# Computed interface changes in an antibody against a GIY-YIG nuclease family protein

Target, a bacterial GIY-YIG nuclease family protein: MFYVYVIYSKKFDKIYIGQTMDLEIRLEEHNDGLSNYTKKFIPWELVYSEKADTRSDALRREKQLKSSRGRSFIWNDIIGKDKY

Starting design, an antibody Fv with heavy and light variable domains: VH: QVQLKESGPGLVAPSQSLSITCTVSGFSLTSKSVNWIRQPPGKGLEWLGMIYYDGDTRYNSALKSRLSITKDNSKSQVFLKMNSLQTDDTARYYCARGLFKFRRPSPPGYWGQGTLVTVSA VL: DIQMTQTTSSLSASLGDRVTISCRASHDIRNYLNWYQQKPDGTLKLLIYYANIDRSGVPSRFSGSGSGTDYSLTISNLEQEDVATYFCQQGRNFPATFGGGTKLEIK

Residues are numbered sequentially along each chain shown. Both the structures and the outcomes below are computed, not measured: they are plausible predictions that no experiment has confirmed.

## The site

The target surface combines a helix (L23, E24, I25, L27, E28, N31), a strand (E45 to S49, with K51), the neighbouring strand residue Y3, a loop (I42, P43, W44) and D82 on a separate helix. It is therefore acidic in places and greasy in others.

In the starting design, heavy L99 and F100 lie against E24, and F100 also reaches L27. Heavy F102 covers W44, E45 and L46. Heavy K32 pairs with E28, and heavy R104 with E45 and D82. On the light chain, Y50 rests on the strand, I53 contacts Y3 and L23, and R55 pairs with E24.

## Light R to K at position 30, light Y to F at position 49

This mutant ranks better than the starting design, and both replacements are carried forward. Light R30, in CDR-L1, contacts D82 and hydrogen-bonds through its side chain to the backbone of D77; K30 keeps no steady contact. Light Y49, a framework residue, only grazes L23 and E24, whereas F49 rests on E24 and L27. Losing the hydroxyl probably suits the greasy side of L27, though the two replacements are not separated.

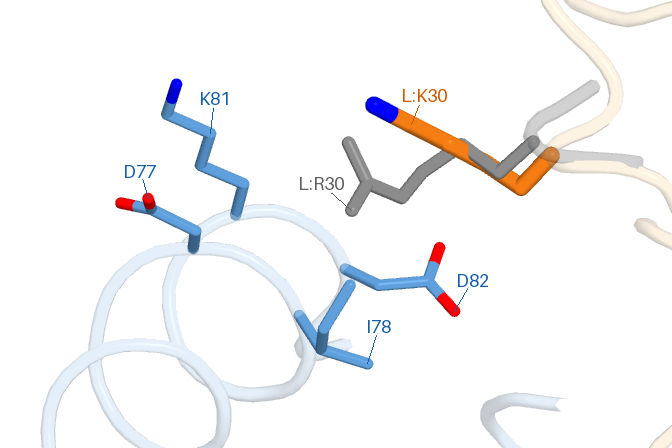
Light R30K in the starting design's CDR-L1, with target residues D77, I78, K81 and D82; old side chain gray, new one orange, target residues blue. Throughout, dashed lines are the polar contacts of just the one model drawn; the discussion ignores those that don't recur across predictions.

## Heavy K to Y at position 32, heavy R to P at position 103

The pair is predicted to be highly damaging, and the working design stays as it was. Heavy K32, in CDR-H1, forms salt bridges with E28 and D32. Heavy R103, in CDR-H3, makes only slight contact with E45 and Y84. In the mutant neither new residue is placed reliably against the target, so its contacts cannot be read. Tyrosine has no positive charge to offer the two acids, which may contribute, but the share of each replacement is unknown.

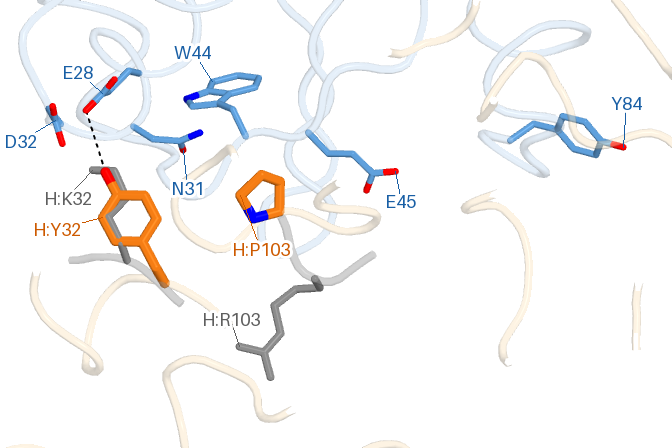
Heavy K32Y and R103P near target residues E28, N31, D32, W44, E45 and Y84.

## Heavy R to H at position 104, light N to Q at position 52

Here the prediction is neutral: the mutant ranks about level with the working design and is not adopted. Heavy R104, in CDR-H3, has salt bridges with E45 and D82 and lies on Y84; H104 keeps only E45, through a hydrogen bond. Light N52, in CDR-L2, bonds to K51 through its backbone, while Q52 instead uses its side chain to reach the backbone of S49. Both still touch K51. The polar contacts gained and lost may roughly offset each other.

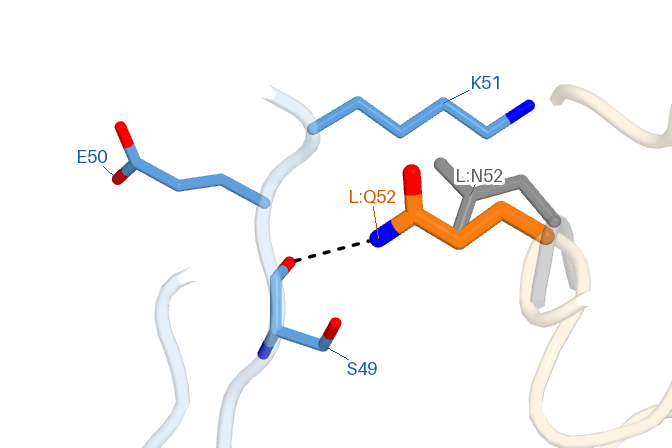
Light N52Q beside target residues S49, E50 and K51.

## Heavy K to R at position 32, heavy K to I at position 101

Together these replacements are predicted to be tolerated, with no clear change in rank, and the working design is kept. Heavy R32 holds its salt bridge with D32 but gives up the one with E28. In CDR-H3, heavy K101 contacts N31 and hydrogen-bonds to its backbone; I101 loses that bond and touches N31 and P43 instead. Arginine preserves the positive charge, a likely reason that position 32 accepts it.

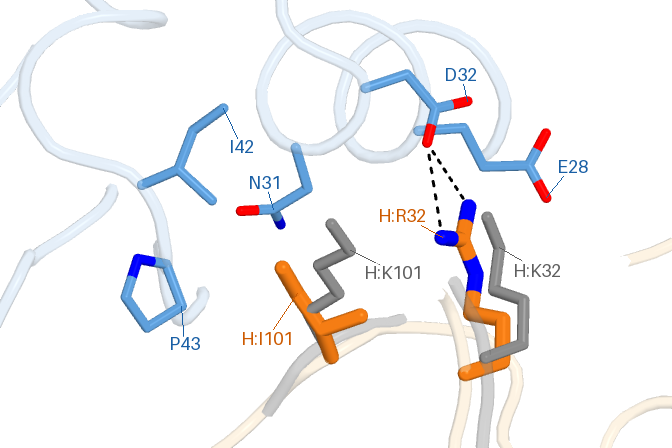
Heavy K32R and K101I near target residues E28, N31, D32, I42 and P43.

## Heavy R to W at position 103, light D to N at position 54

A predicted gain follows, and both replacements join the working design. Heavy W103 now lies against L46, where R103 had almost no contact. Heavy F102 shifts from W44 to N31, I42 and P43. Light D54, in CDR-L2, has a salt bridge with K51 and bonds to Y3; N54 retains only the backbone hydrogen bond to Y3. The large aromatic ring at 103 plausibly outweighs the lost charge pair, but the replacements are not tested apart.

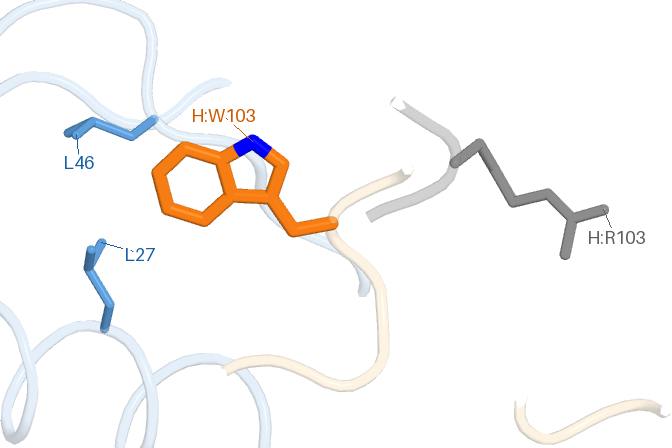
Heavy R103W near target residues L27 and L46, with the old binder laid onto the new pose.

## Heavy L to D at position 99, light F to I at position 49

This mutant ranks far worse, so neither replacement is kept. Heavy L99 and light F49 both rest on E24 in the working design, and neither D99 nor I49 is placed reliably in the mutant. An aspartate near E24 and E28 would bring like charges together, a probable penalty. Isoleucine also removes an aromatic ring, and the two effects cannot be divided.

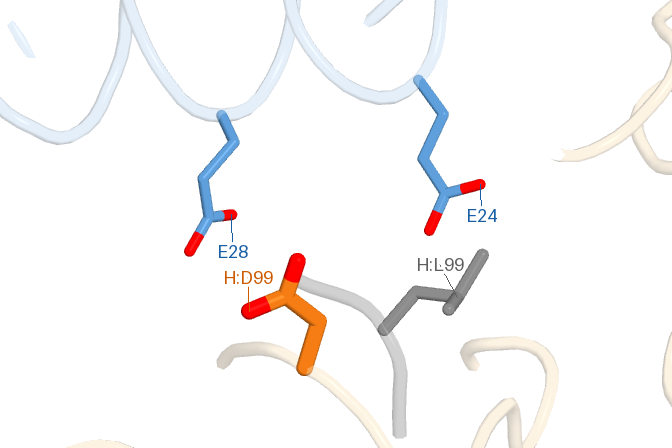
Heavy L99D near target residues E24 and E28, with the mutant laid onto the earlier design's pose.

## Heavy F to H at position 102, light S to F at position 56

The predicted loss is large, and the working design is unchanged. Heavy H102 touches the same N31, I42 and P43 as F102 does. Light S56, in CDR-L2, hydrogen-bonds to D22 and E24; F56 keeps its backbone bond to E24 and its contact with I25 but loses the side-chain bonds. That lost polarity may matter, yet the contacts do not account for so large a drop.

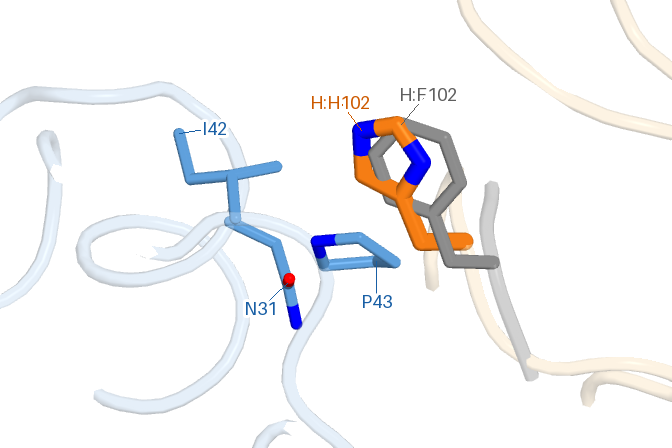
Heavy F102H against target residues N31, I42 and P43.

## Heavy F to M at position 102, light N to P at position 52

Again the mutant ranks far worse and is set aside. Heavy M102 leaves N31, I42 and P43 and touches E45. Heavy W103 loses L46, and light I53 loses S49. Light P52 still touches K51, as N52 does. Methionine lacks the flat ring that covers the loop, a likely part of the loss, although the proline may also contribute.

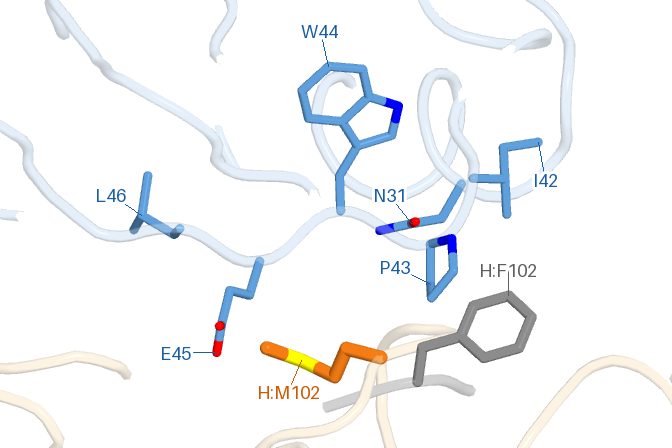
Heavy F102M near target residues N31, I42, P43, W44, E45 and L46.

## Heavy K to I at position 101, light F to Y at position 49

This combination is predicted to be strongly damaging, and the working design stands. Heavy K101 has no steady contact here, and I101 gains P43. Light Y49 stays on E24 and adds a side-chain hydrogen bond to its backbone. Meanwhile heavy F102 moves off N31, I42 and P43 onto E45. The extra bond evidently does not compensate; the displaced phenylalanine may explain some of the loss, but which replacement moves it is unclear.

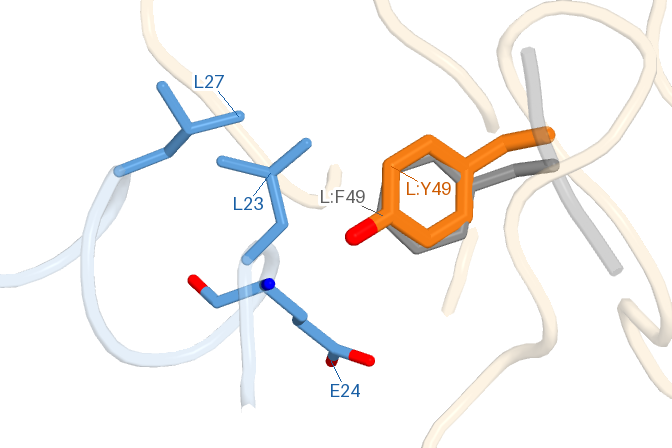
Light F49Y near target residues L23, E24 and L27.

## Light Y to R at position 32, light Y to W at position 50

A large predicted gain results, and both replacements enter the working design. Light Y50, in CDR-L2, covers L46, Y48 and S49 and hydrogen-bonds through its side chain to the backbone of V47. W50 gives up that bond but covers all four residues. In CDR-L1, light R32 only grazes L46, just as Y32 does. The broader ring at 50 is the more visible change, though no mutant tests it alone.

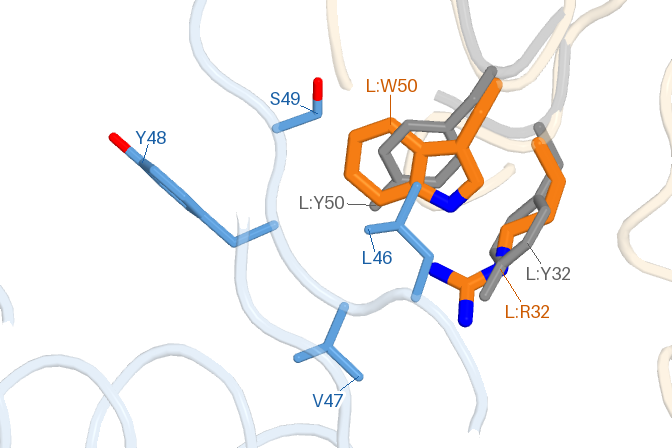
Light Y32R and Y50W over target residues L46, V47, Y48 and S49.

## Heavy W to Y at position 103, heavy Y to S at position 110

The mutant ranks far worse, and the working design remains. Heavy W103 lies on L27 and L46; Y103 touches E45 and hydrogen-bonds to the backbone of L46. Heavy Y110, also in CDR-H3, loses a slight contact with E24 on becoming serine. Light W50 gives up V47 and Y48 as well. Tyrosine's smaller, more polar ring probably serves the leucines less well.

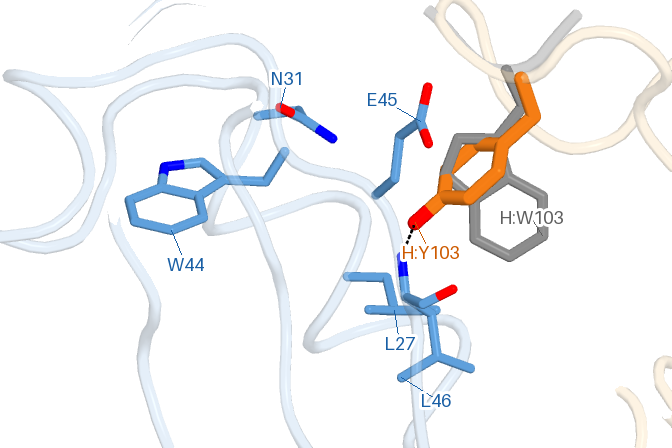
Heavy W103Y near target residues L27, N31, W44, E45 and L46.

## Heavy Y to R at position 52, heavy F to G at position 100

These replacements bring a large predicted loss and are not carried forward. Position 52, in CDR-H2, has no steady target contact before or after. Heavy F100 rests on E24 and L27; G100 touches nothing. Heavy L99, heavy W103 and light F49 also lose contacts, while light R32 gains salt bridges with E45 and D82. Glycine has no side chain to fill the space, the likeliest cause of the loss.

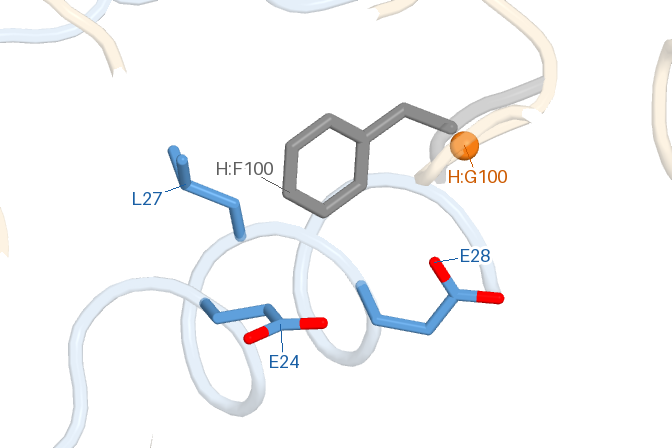
Heavy F100G near target residues E24, L27 and E28.

## Light N to L at position 54, light R to N at position 55

Both changes fall in CDR-L2, and the pair is predicted to be highly damaging; the working design is retained. Light N54 holds Y3 through its backbone, and light R55 pairs with E24. Neither L54 nor N55 is placed reliably in the mutant. Asparagine cannot supply the positive charge that faces E24, a probable contributor, though leucine's part remains unknown.

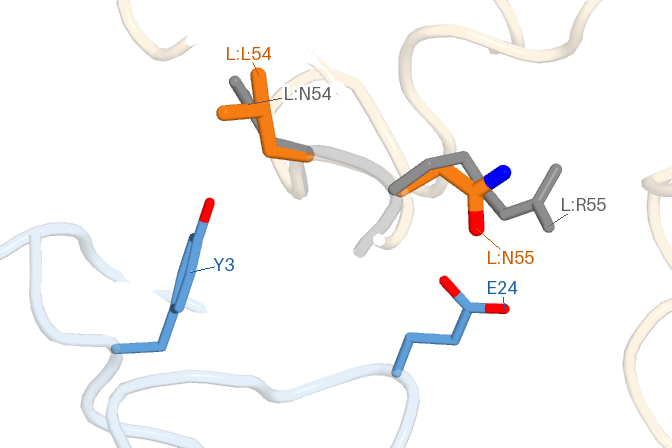
Light N54L and R55N near target residues Y3 and E24, with the mutant laid onto the earlier design's pose.

## Heavy L to K at position 99, light W to Y at position 50

This mutant ranks far worse, leaving the working design in place. Heavy K99 gains salt bridges with E24 and E28, but heavy K32 loses its own with E28. Light Y50 hydrogen-bonds to the backbone of V47 yet no longer covers Y48 or S49. The smaller ring may cost more than the added charge pairs return, but the two effects are mixed.

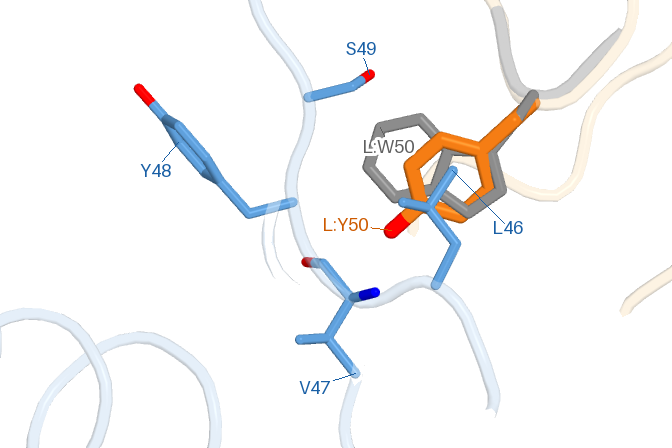
Light W50Y over target residues L46, V47, Y48 and S49.

## Heavy F to Y at position 100, light W to R at position 50

A large predicted loss follows, and neither replacement is adopted. Heavy Y100 keeps E24 and L27, adds contact with E28 and hydrogen-bonds to the backbone of E24. Light R50 forms a salt bridge with E45 but touches only L46 of the four residues under W50. Lost aromatic cover on the strand is a plausible reason, as position 100 gives up no contact of its own.

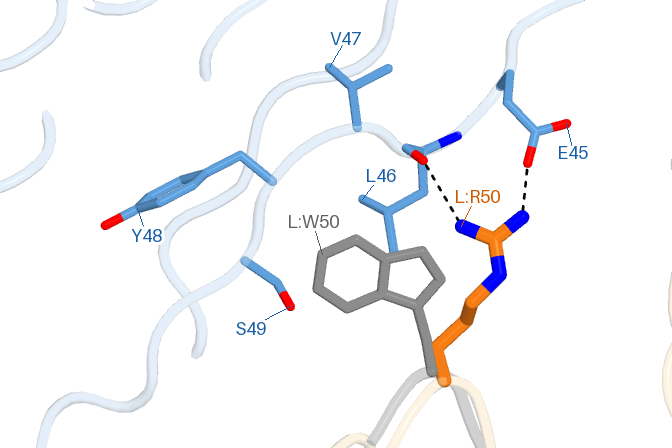
Light W50R near target residues E45, L46, V47, Y48 and S49.

## The final design

The overall best is the mutant that introduced light R32 and W50. It differs from the start by heavy R103W and light R30K, Y32R, Y49F, Y50W and D54N, and is predicted to be far better.

Final design, heavy and light variable domains: VH: QVQLKESGPGLVAPSQSLSITCTVSGFSLTSKSVNWIRQPPGKGLEWLGMIYYDGDTRYNSALKSRLSITKDNSKSQVFLKMNSLQTDDTARYYCARGLFKFWRPSPPGYWGQGTLVTVSA VL: DIQMTQTTSSLSASLGDRVTISCRASHDIKNRLNWYQQKPDGTLKLLIFWANINRSGVPSRFSGSGSGTDYSLTISNLEQEDVATYFCQQGRNFPATFGGGTKLEIK

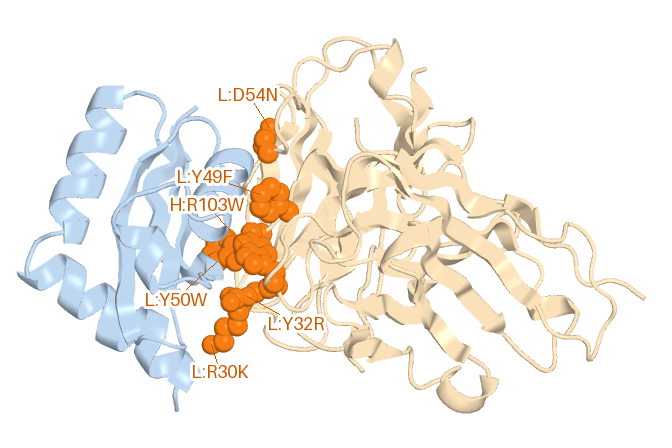
The whole final complex, with the target pale blue, the binder pale orange and the side chains that differ from the start shown as orange spheres.

## What this target wants from a binder

The predictions favor broad aromatic side chains over the greasy patches: tryptophan at light 50 on the strand, tryptophan at heavy 103 on L27 and L46, and phenylalanine at heavy 100, heavy 102 and light 49. Every departure from these aromatics, once in place, ranks far worse, including tyrosine at heavy 100, heavy 103, light 49 and light 50. Each came with a second replacement, so the size of each effect is uncertain.

Around the acidic helix, the predictions favor a positive charge at heavy 32, where arginine is tolerated and tyrosine appears in a damaging pair, and arginine at light 55. Heavy 99 seems to want leucine: both aspartate and lysine there accompany large losses.

Some positions look more forgiving. Heavy 104 accepts histidine and light 52 accepts glutamine, at least together, while proline at light 52 appears only in a damaging pair. Asparagine at light 54 is compatible with a gain; leucine is not supported.

The main things to avoid are trading aromatic cover for a new hydrogen bond or salt bridge, and placing negative charge beside E24 and E28.